The surface that this antibody Fv covered on large ribosomal subunit protein uL22 from Elusimicrobiota was mostly helical, with a neighbouring loop along one side. The helices presented lysines and glutamates among hydrophobic side chains, while the loop combined aromatic and acidic residues. All structures and binding outcomes described here are computed predictions, and none was measured in an assay.

Target sequence: MEAKATAKFVRYTPRKVNQVLALIRNKKVEKTLEILSFLPKSTAVLVKKVLKSATANAGKFEDYSGLKVKEAWVGNGPILKRIRAGSKGRSMPIKKRTVHLTIIVTDASTYLRKK

Starting design: VH: EVQLVESGGGLIQPGGSLRLSCAASGLTISSYAMSWVRQAPGKGLEWVSVIYPSGGTQYADSVKGRFTISRDNSKNTLYLQMNSLRAEDTAVYYCARLTWAFDSWGQGTLVTVSS VL: DIQMTQSPSSLSASVGDRVTITCQASQDIDTFLNWYQQKPGKAPKLLIYDASKLRTGVPSRFSGSGSGTDFTFTISSLQPEDIATYYCQQSLLLPYTFGQGTRLEIK

Folding the sequences together gives this model.
């Protein structure tokens, strides 16, 4: 069984988030929460929010024993295009990249759940 | 059925030391984050400390360097070693299981610090 | 640290009344908010987690709502056994912090 959650975010550096994701892959949810408790607040908050959503989607929110982080990655979201006024009346386009954080949790059980 | 039973509270002078115990049944304490939460008489609740399954710990600033959380997995028992006790440490001390919330609580043990 | 402020600090209501308690966080905590009931001389009991999810076995007259900084706890029809102090608590960042409590009495 697998369950997935994705959060859209702007203003986070993907490099810092990816460093955290490398620490939590293949870790039990309990261990992941411990790791997050020692990390800088901004990154920990983002990952914790997505982890909570993934455990809820697994139907194991109250008792997440036996769940582990199977996959976690940052991917590209929609590009936000903006126009800023430039000198001499020219427009200066700017782009704001959005990034998505996805976490997949899985039950460590050897049984298949369903097709 | 989860049961948490605290013991070891009592009257102690400022500067003294005391060790609290929390005997657990119906759960394996090494599988969960376990925490101490205190409540001064007639006051609200204050988180004190947590120990994670790996043995990692975190403390409230008010008790860092004075209190040590620990456990004995073979006895399924959580401990709080309290040193250099102060009047403001007077409270009922609860042990609790920490998941997304404090979802199981003991009945508490009273620690009174006065001259 | 994230401060949690409850309102009101105490209130009286009659059996059957709708009771509302509010909780405000000093910063955005998303839905990382829990509600506890503490009866006199007893340990706290978790009623609501994740702002609005009712713990298994808790009567349906209890509910919670909100996200971000503003949260509401409601008892739809007050019962005599609901006399207690109610606490909100944030679980986003250590140290996990509690509101100062709301003491509920029956008229």
């Amino acid at each position: 069984m697998e369950a997935k959650a994705t959060a859209k975010f702007v203003r986070y550096t993907p490099r810092k988030v990816n460093q955290v994701l490398a620490l939590i892959r293949n870790k039990k949810v309990e261990k992941t929460l411990e790791i997050l408790s020692f990390l800088p607040k901004s990154t920990a908050v983002l990952v914790k929010k997505v982890l909570k959503s993934a455990t809820a989607n697994a139907g194991k929110f109250e008792d997440y024993s036996g769940l582990k982080v199977k996959e976690a990655w940052v991917g590209n979201g929609p590009i936000l295009k903006r126009i800023r006024a430039g000198s001499k009346g020219r427009s200066m386009p700017i782009k704001k990249r959005t990034v998505h954080l996805t976490i997949i949790v899985t039950d460590a059980s050897t049984y298949l759940r369903k097709k | 059925e989860v049961q948490l039973v605290e013991s070891g509270g009592g009257l102690i002078q400022p500067g003294g030391s005391l060790r609290l115990s929390c005997a657990a049944s119906g759960l394996t304490i090494s599988s969960y984050a376990m925490s101490w939460v205190r409540q001064a008489p007639g006051k609200g609740l204050e988180w004190v400390s947590v120990i994670y399954p790996s043995g990692g710990t975190q403390y409230a600033d008010s008790v860092k360097g004075r209190f040590t959380i620990s456990r004995d997995n073979s006895k399924n028992t959580l401990y709080l070693q309290m040193n250099s006790l102060r009047a403001e440490d007077t409270a009922v001390y609860y042990c609790a299981r920490l998941t997304w919330a404090f979802d199981s609580w003991g009945q508490g043990t009273l620690v009174t610090v006065s001259s | 640290d994230i401060q949690m402020t409850q309102s009101p600090s105490s209130l009286s209501a009659s059996v059957g009344d709708r009771v509302t308690i509010t909780c405000q966080a000093s910063q955005d905590i998303d839905t990382f908010l829990n509600w506890y009931q503490q009866k006199p001389g007893k340990a706290p009991k978790l009623l609501i987690y994740d702002a609005s999810k009712l713990r298994t076995g808790v009567p349906s007259r209890f509910s919670g709502s909100g996200s971000g900084t503003d949260f509401t706890f409601t008892i739809s029809s007050l019962q005599p056994e609901d006399i207690a102090t109610y606490y909100c608590q944030q679980s986003l960042l250590l140290p996990y912090t509690f509101g100062q409590g709301t003491r509920l009495e029956i008229k």

Residues are numbered sequentially along each chain, without an antibody numbering scheme. In the starting model, heavy-chain CDR-H2 lay against target E34, S37 and F38, and heavy-chain W100 in CDR-H3 sat between the helices and the target's F61 and Y64. The light chain covered target K41, V45, K48, K49 and K52 and reached the loop at F61 and E62. The starting design served as the initial running best.

## Design 1: CDR-H2 and CDR-L3

Heavy-chain G56F + light-chain L92I + light-chain L93Y was predicted to bind more weakly than the starting design and was not kept. Heavy-chain G56 had only grazed target E34, whereas the new phenylalanine packed against target F38. Light-chain I92 still touched target V45 but lacked the leucine's backbone hydrogen bond to K48, and light-chain Y93 covered target K41 and V45 as before.

Elsewhere, heavy-chain Y32 gained contact with target E30, but heavy-chain Y52 and Q58 lost their hydrogen bonds to target S37. The lost polar contacts may have outweighed the new packing, though no individual mutation could be blamed.

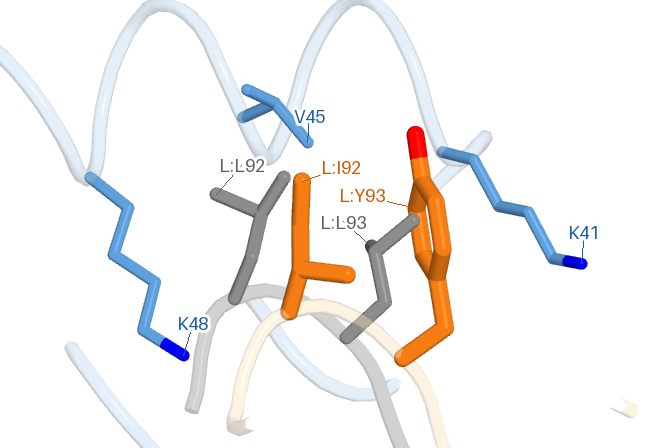
Light-chain L92I and L93Y beside target K41, V45 and K48, with old side chains in gray, new ones in orange and target residues in blue. The close-ups each come from a single predicted structure, whose polar contacts are dashed; the text counts only contacts that most of the models share.

## Design 2: CDR-L1

With light-chain F32G, predicted binding was much weaker, and the starting design stayed in place. The phenylalanine had packed against target K48, K49 and K52. Lysines have long hydrocarbon stems that can lie against an aromatic face, and glycine offers them no such surface. Removing it was a plausible cause, but the variant could not be placed on the target reliably enough to show its contacts.

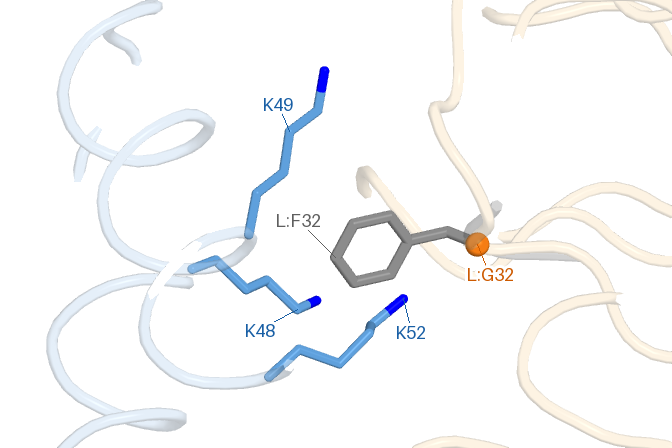
Light-chain F32G with target K48, K49 and K52.

## Design 3: CDR-H3

Heavy-chain T99N was predicted to bind far more weakly than the running best and was discarded. The threonine had rested against target Y64, while the asparagine variant gave no dependable model of the complex. Threonine's methyl group may suit the tyrosine ring better than a polar amide does. Its branched shape may also have helped position the adjacent heavy-chain W100.

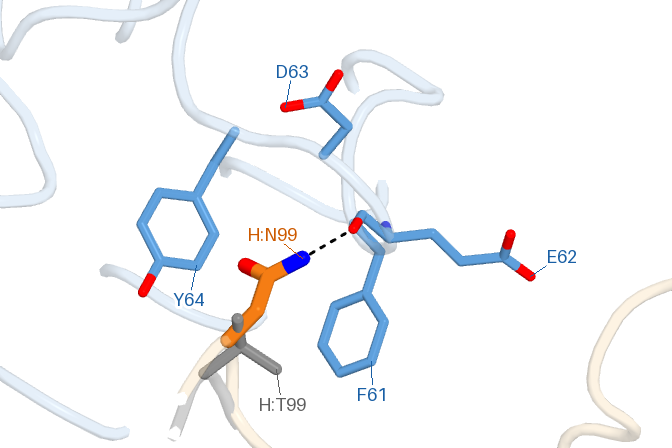
Heavy-chain T99N next to target F61, E62, D63 and Y64.

## Design 4: CDR-H2, CDR-L1 and CDR-L3

The combination heavy-chain T57L + light-chain F32L + light-chain L94F was also set aside, with much weaker predicted binding. Heavy-chain position 57 only brushed target F38 with either side chain, and light-chain F94 packed on target S37, which the leucine had hardly reached. Light-chain L32 retained contact with target K52 but no longer covered K48 or K49. That loss suggested that leucine was a poor substitute for the broad, flat ring, although the other mutations may have contributed.

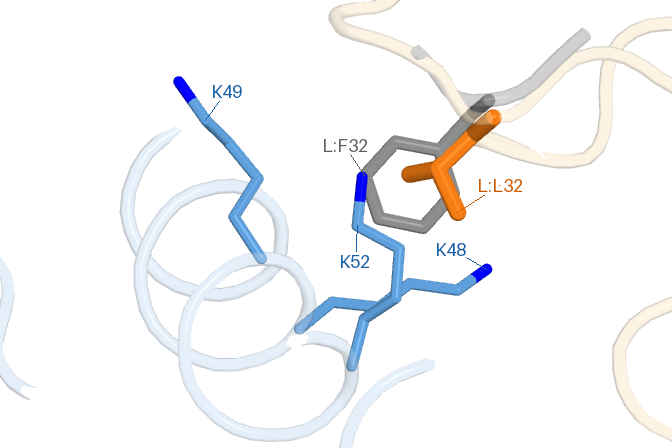
Light-chain F32L against target K48, K49 and K52.

## Design 5: CDR-L2

Light-chain K53R was predicted to bind more tightly than the starting design and became the running best. The lysine had made no consistent contact with the target, whereas the arginine packed on target F61. Both residues are positive, so shape was a likelier explanation than net charge: arginine reaches farther, and its flat guanidinium group can lie against an aromatic ring.

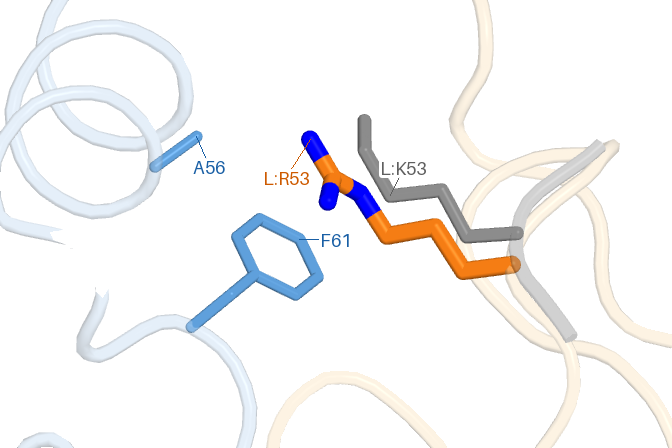
Light-chain K53R near target A56 and F61.

## Design 6: CDR-H2

Adding heavy-chain Y52L gave a design predicted to bind much more weakly, so the running best did not change. The tyrosine had packed against target E34, S37 and F38 and formed a hydrogen bond with S37. No trustworthy binding arrangement emerged for the leucine variant. Leucine has neither the ring nor the hydroxyl, and the loss of either could have mattered on this partly polar, partly aromatic patch.

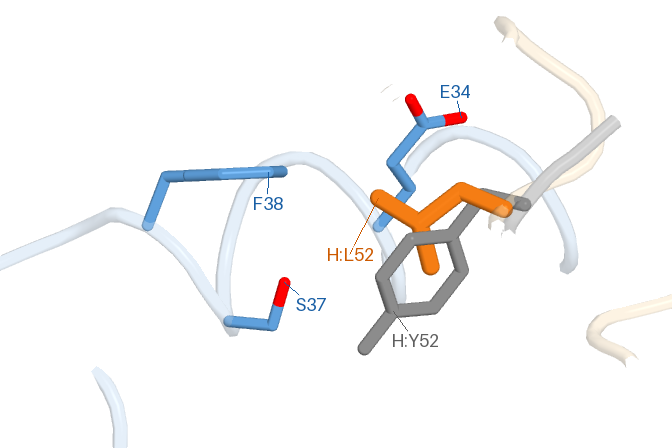
Heavy-chain Y52L, laid onto the earlier design's pose, with target E34, S37 and F38.

## Design 7: CDR-H2, CDR-L2 and CDR-L3

Far weaker binding was predicted for heavy-chain S54T + light-chain D50G + light-chain Y96T, and none of these mutations was retained. Heavy-chain S54 had hydrogen-bonded to target E34, and light-chain Y96 to target K48. Light-chain D50 had packed on target K52 and F61 and formed a salt bridge with K52.

Threonine keeps serine's hydroxyl but adds bulk, and it falls well short of tyrosine's reach, while glycine removes a side chain altogether. With the variant's placement uncertain, these effects could not be separated.

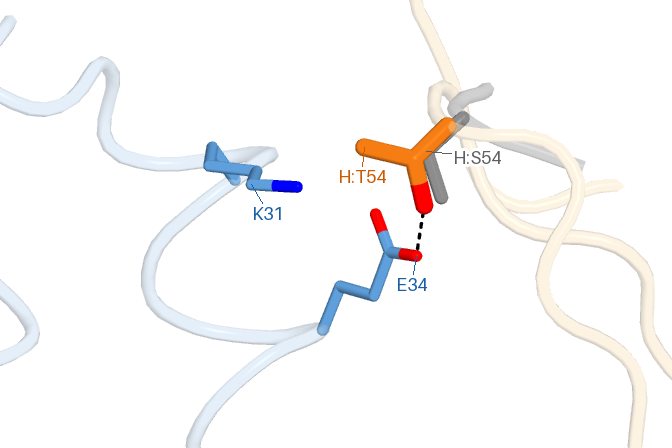
Heavy-chain S54T beside target K31 and E34.

## Design 8: CDR-H2, light-chain framework and CDR-L3

Heavy-chain Y52L + light-chain Y49F + light-chain S91Y was predicted to bind much more weakly than the running best and was dropped. Light-chain Y49, a framework residue, had packed on target F61 and E62 and hydrogen-bonded to E62, which a phenylalanine side chain cannot do. Light-chain S91 had bonded to target K48 through its backbone, where a bulky tyrosine might cause crowding.

The complex could not be modelled with confidence. Because heavy-chain Y52L had already caused a large predicted loss alone, this design said little about the light-chain mutations.

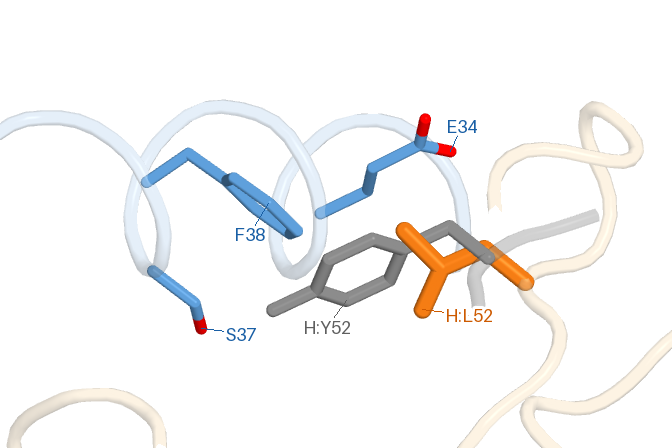
Heavy-chain Y52L with target E34, S37 and F38.

## Design 9: The heavy-chain CDRs

Heavy-chain A33F + P53N + D103N was predicted to bind more tightly and replaced the running best, with light-chain K53R carried along. Heavy-chain A33 had lacked any stable target contact, but the phenylalanine reached target E30 and L33. Heavy-chain N53 packed on target E30, whereas the proline had only skimmed E34. Heavy-chain N103 lightly touched target E62, after the aspartate had made no regular contact.

Unmutated heavy-chain residues also gained hydrogen bonds: Y32 to target D63, T99 to the backbone of target E62, and W100 to target T55. Heavy-chain Y52 stopped packing on target S37 but kept its hydrogen bond. Filling the space beside target L33 and removing a negative charge near the acidic loop were both plausible benefits, but the gain belonged to the set as a whole.

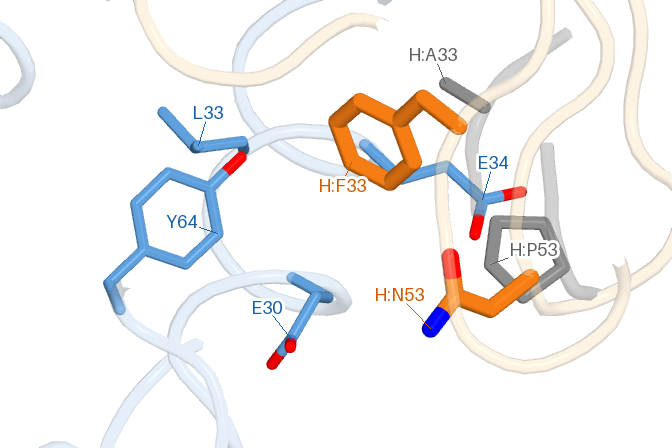
Heavy-chain A33F and P53N with target E30, L33, E34 and Y64.

## Design 10: CDR-H2

Heavy-chain T57A left predicted binding about the same, and design 9 remained the running best. Threonine and alanine alike made only glancing contact with target F38. The side chain at this peripheral position therefore seemed to contribute little.

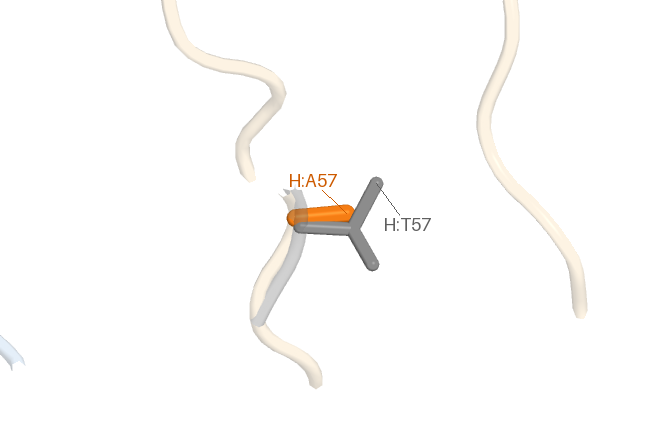
Heavy-chain T57A, with no target residue close enough to be drawn.

## Design 11: CDR-H2

Changing the new asparagine again, with heavy-chain N53R, gave weaker predicted binding and was not carried forward. The arginine kept the packing on target E30 and added a salt bridge to it, while light-chain R53 regained contact with target F61. However, the heavy-chain arginine also came close to the positively charged target K28. Repulsion there may have outweighed the salt bridge, making a neutral residue the better match between opposite charges.

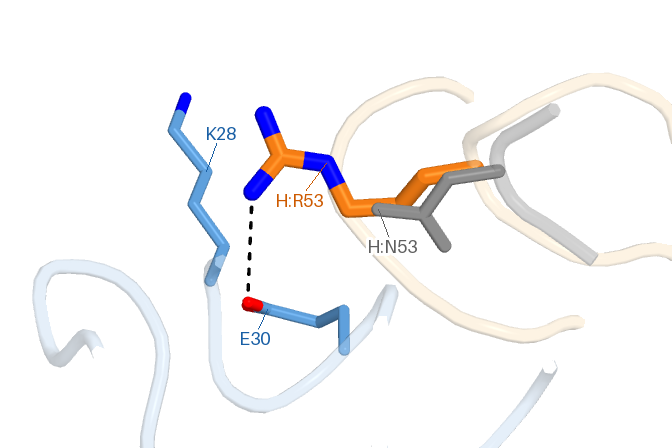
Heavy-chain N53R near target K28 and E30.

## Design 12: CDR-H2 and CDR-L1

Heavy-chain Y52R + heavy-chain G56M + light-chain F32Y was predicted to bind far more weakly, leaving the running best as it was. The mutations replaced the heavy-chain tyrosine that engaged target E34, S37 and F38, enlarged a glycine at the edge of target E34, and added a hydroxyl to the light-chain ring on target K48, K49 and K52. No reliable complex was obtained. The result was consistent with a need for tyrosine at heavy-chain position 52, without isolating that effect.

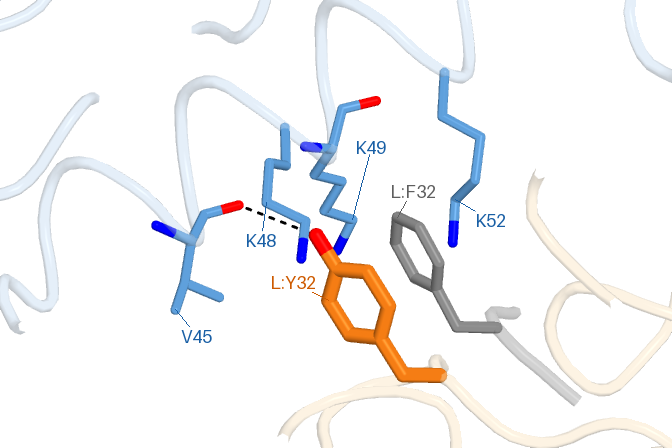
Light-chain F32Y beside target V45, K48, K49 and K52.

## Design 13: CDR-L1

On its own, light-chain F32Y was predicted to bind much more weakly than the running best and was not adopted. The tyrosine preserved the packing on target K48, K49 and K52 and added hydrogen bonds to the backbone of K48 and K49. Light-chain R53 also packed on target F61.

These contacts did not explain the loss. Together with the glycine and leucine variants, the result suggested a close fit for phenylalanine, perhaps with little room for a hydroxyl or a high cost for burying one.

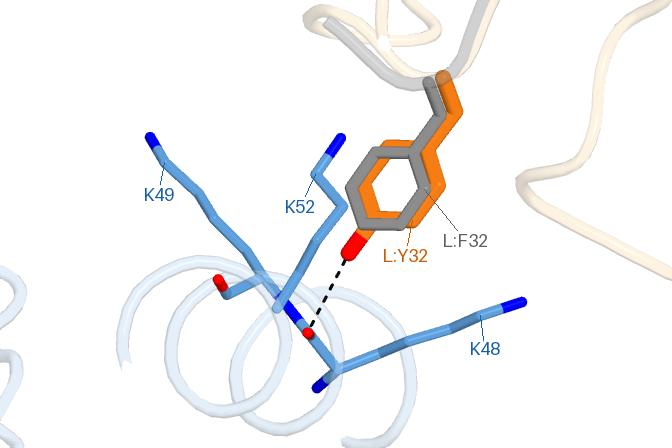
Light-chain F32Y with target K48, K49 and K52.

## Design 14: CDR-H1, CDR-H3 and CDR-L2

Predicted binding became far weaker with heavy-chain Y32W + heavy-chain W100D + light-chain R53Q, and the set was discarded. Heavy-chain W100 had packed against target L33, K48, L51, K52, F61 and Y64, with hydrogen bonds to T55 and the backbone of F61. Heavy-chain Y32 had packed on and hydrogen-bonded to target D63, while light-chain R53 only grazed target A56 in the running best.

The variant had no well-defined position on the target. Putting a small, charged aspartate into the tryptophan's largely hydrophobic pocket was the likeliest cause, though it was not tested separately.

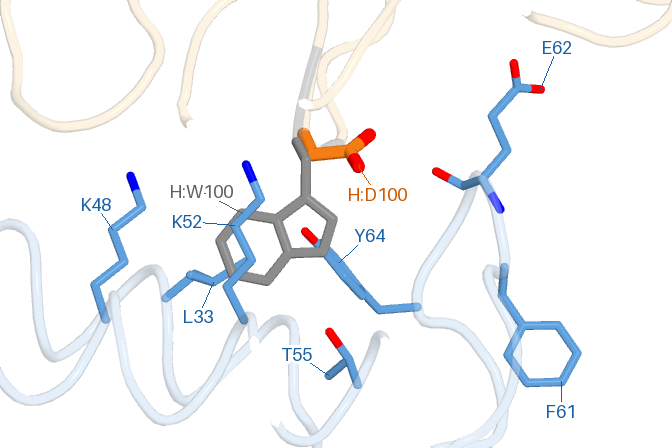
Heavy-chain W100D among target L33, K48, K52, T55, F61, E62 and Y64.

## Design 15: CDR-L2

Light-chain D50F was predicted to bind about as tightly as the running best and did not replace it. The phenylalanine still packed on target K52 but gave up the aspartate's salt bridge and its contact with target F61. Light-chain R53 gained packing on F61, while heavy-chain W100 lost its packing on target L51 and F61 and its hydrogen bond to T55. The ring lying against the lysine may have offset these losses, and the salt bridge appeared replaceable.

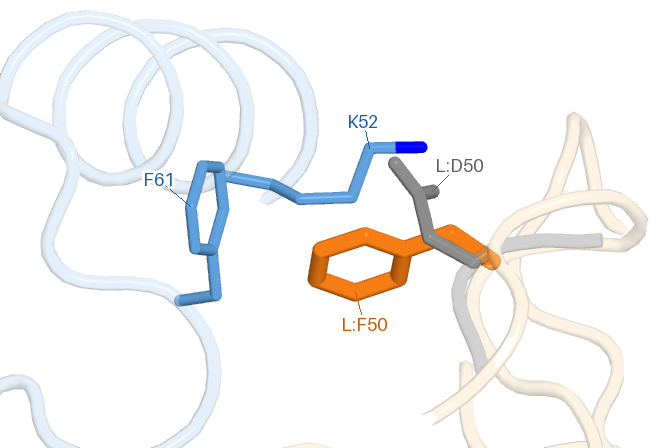
Light-chain D50F next to target K52 and F61.

## The resulting design and the target's preferences

Design 9 was the best overall, carrying heavy-chain A33F + P53N + D103N and light-chain K53R. It was predicted to bind much more tightly than the starting design, with a confidently modelled interface.

Final design: VH: EVQLVESGGGLIQPGGSLRLSCAASGLTISSYFMSWVRQAPGKGLEWVSVIYNSGGTQYADSVKGRFTISRDNSKNTLYLQMNSLRAEDTAVYYCARLTWAFNSWGQGTLVTVSS VL: DIQMTQSPSSLSASVGDRVTITCQASQDIDTFLNWYQQKPGKAPKLLIYDASRLRTGVPSRFSGSGSGTDFTFTISSLQPEDIATYYCQQSLLLPYTFGQGTRLEIK

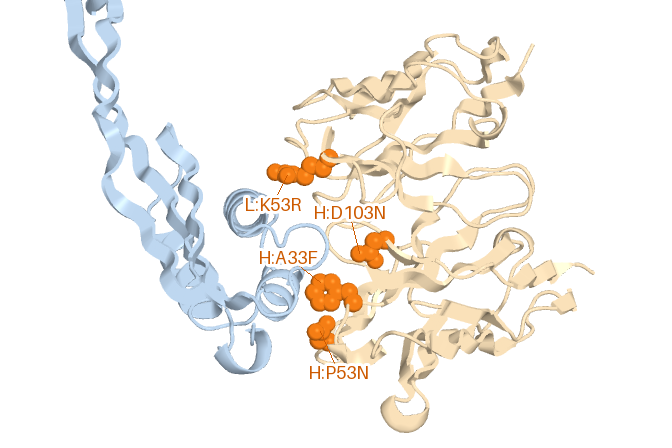
The whole final complex, with the target in pale blue, the binder in pale orange and the side chains that differ from the start as orange spheres.

The predictions favored aromatic side chains at the centre of this site: heavy-chain W100 between the helices and loop, light-chain F32 across the stems of target K48, K49 and K52, and heavy-chain Y52 at target E34, S37 and F38. They also favored threonine over asparagine at heavy-chain position 99, beside target Y64. Hydrogen bonds from heavy-chain S54 and Q58, and from light-chain S91, L92 and Y96 to target K48, surrounded this core, though their individual value remained untested.

At the edges, the predictions favored heavy-chain F33, N53 and N103 as a group, placing a hydrophobic ring by target L33 and neutral amides near E30 and E62. Arginine was preferred to lysine at light-chain position 53, although its contact with target F61 came and went. Heavy-chain position 57 tolerated alanine, and light-chain position 50 accepted either an acid or a ring against target K52.

The changes to avoid, by these predictions, were shrinking or replacing the central aromatics, even with tyrosine at light-chain position 32, and bringing a positive charge near target K28. An added hydrogen bond or salt bridge was not enough by itself to make predicted binding tighter.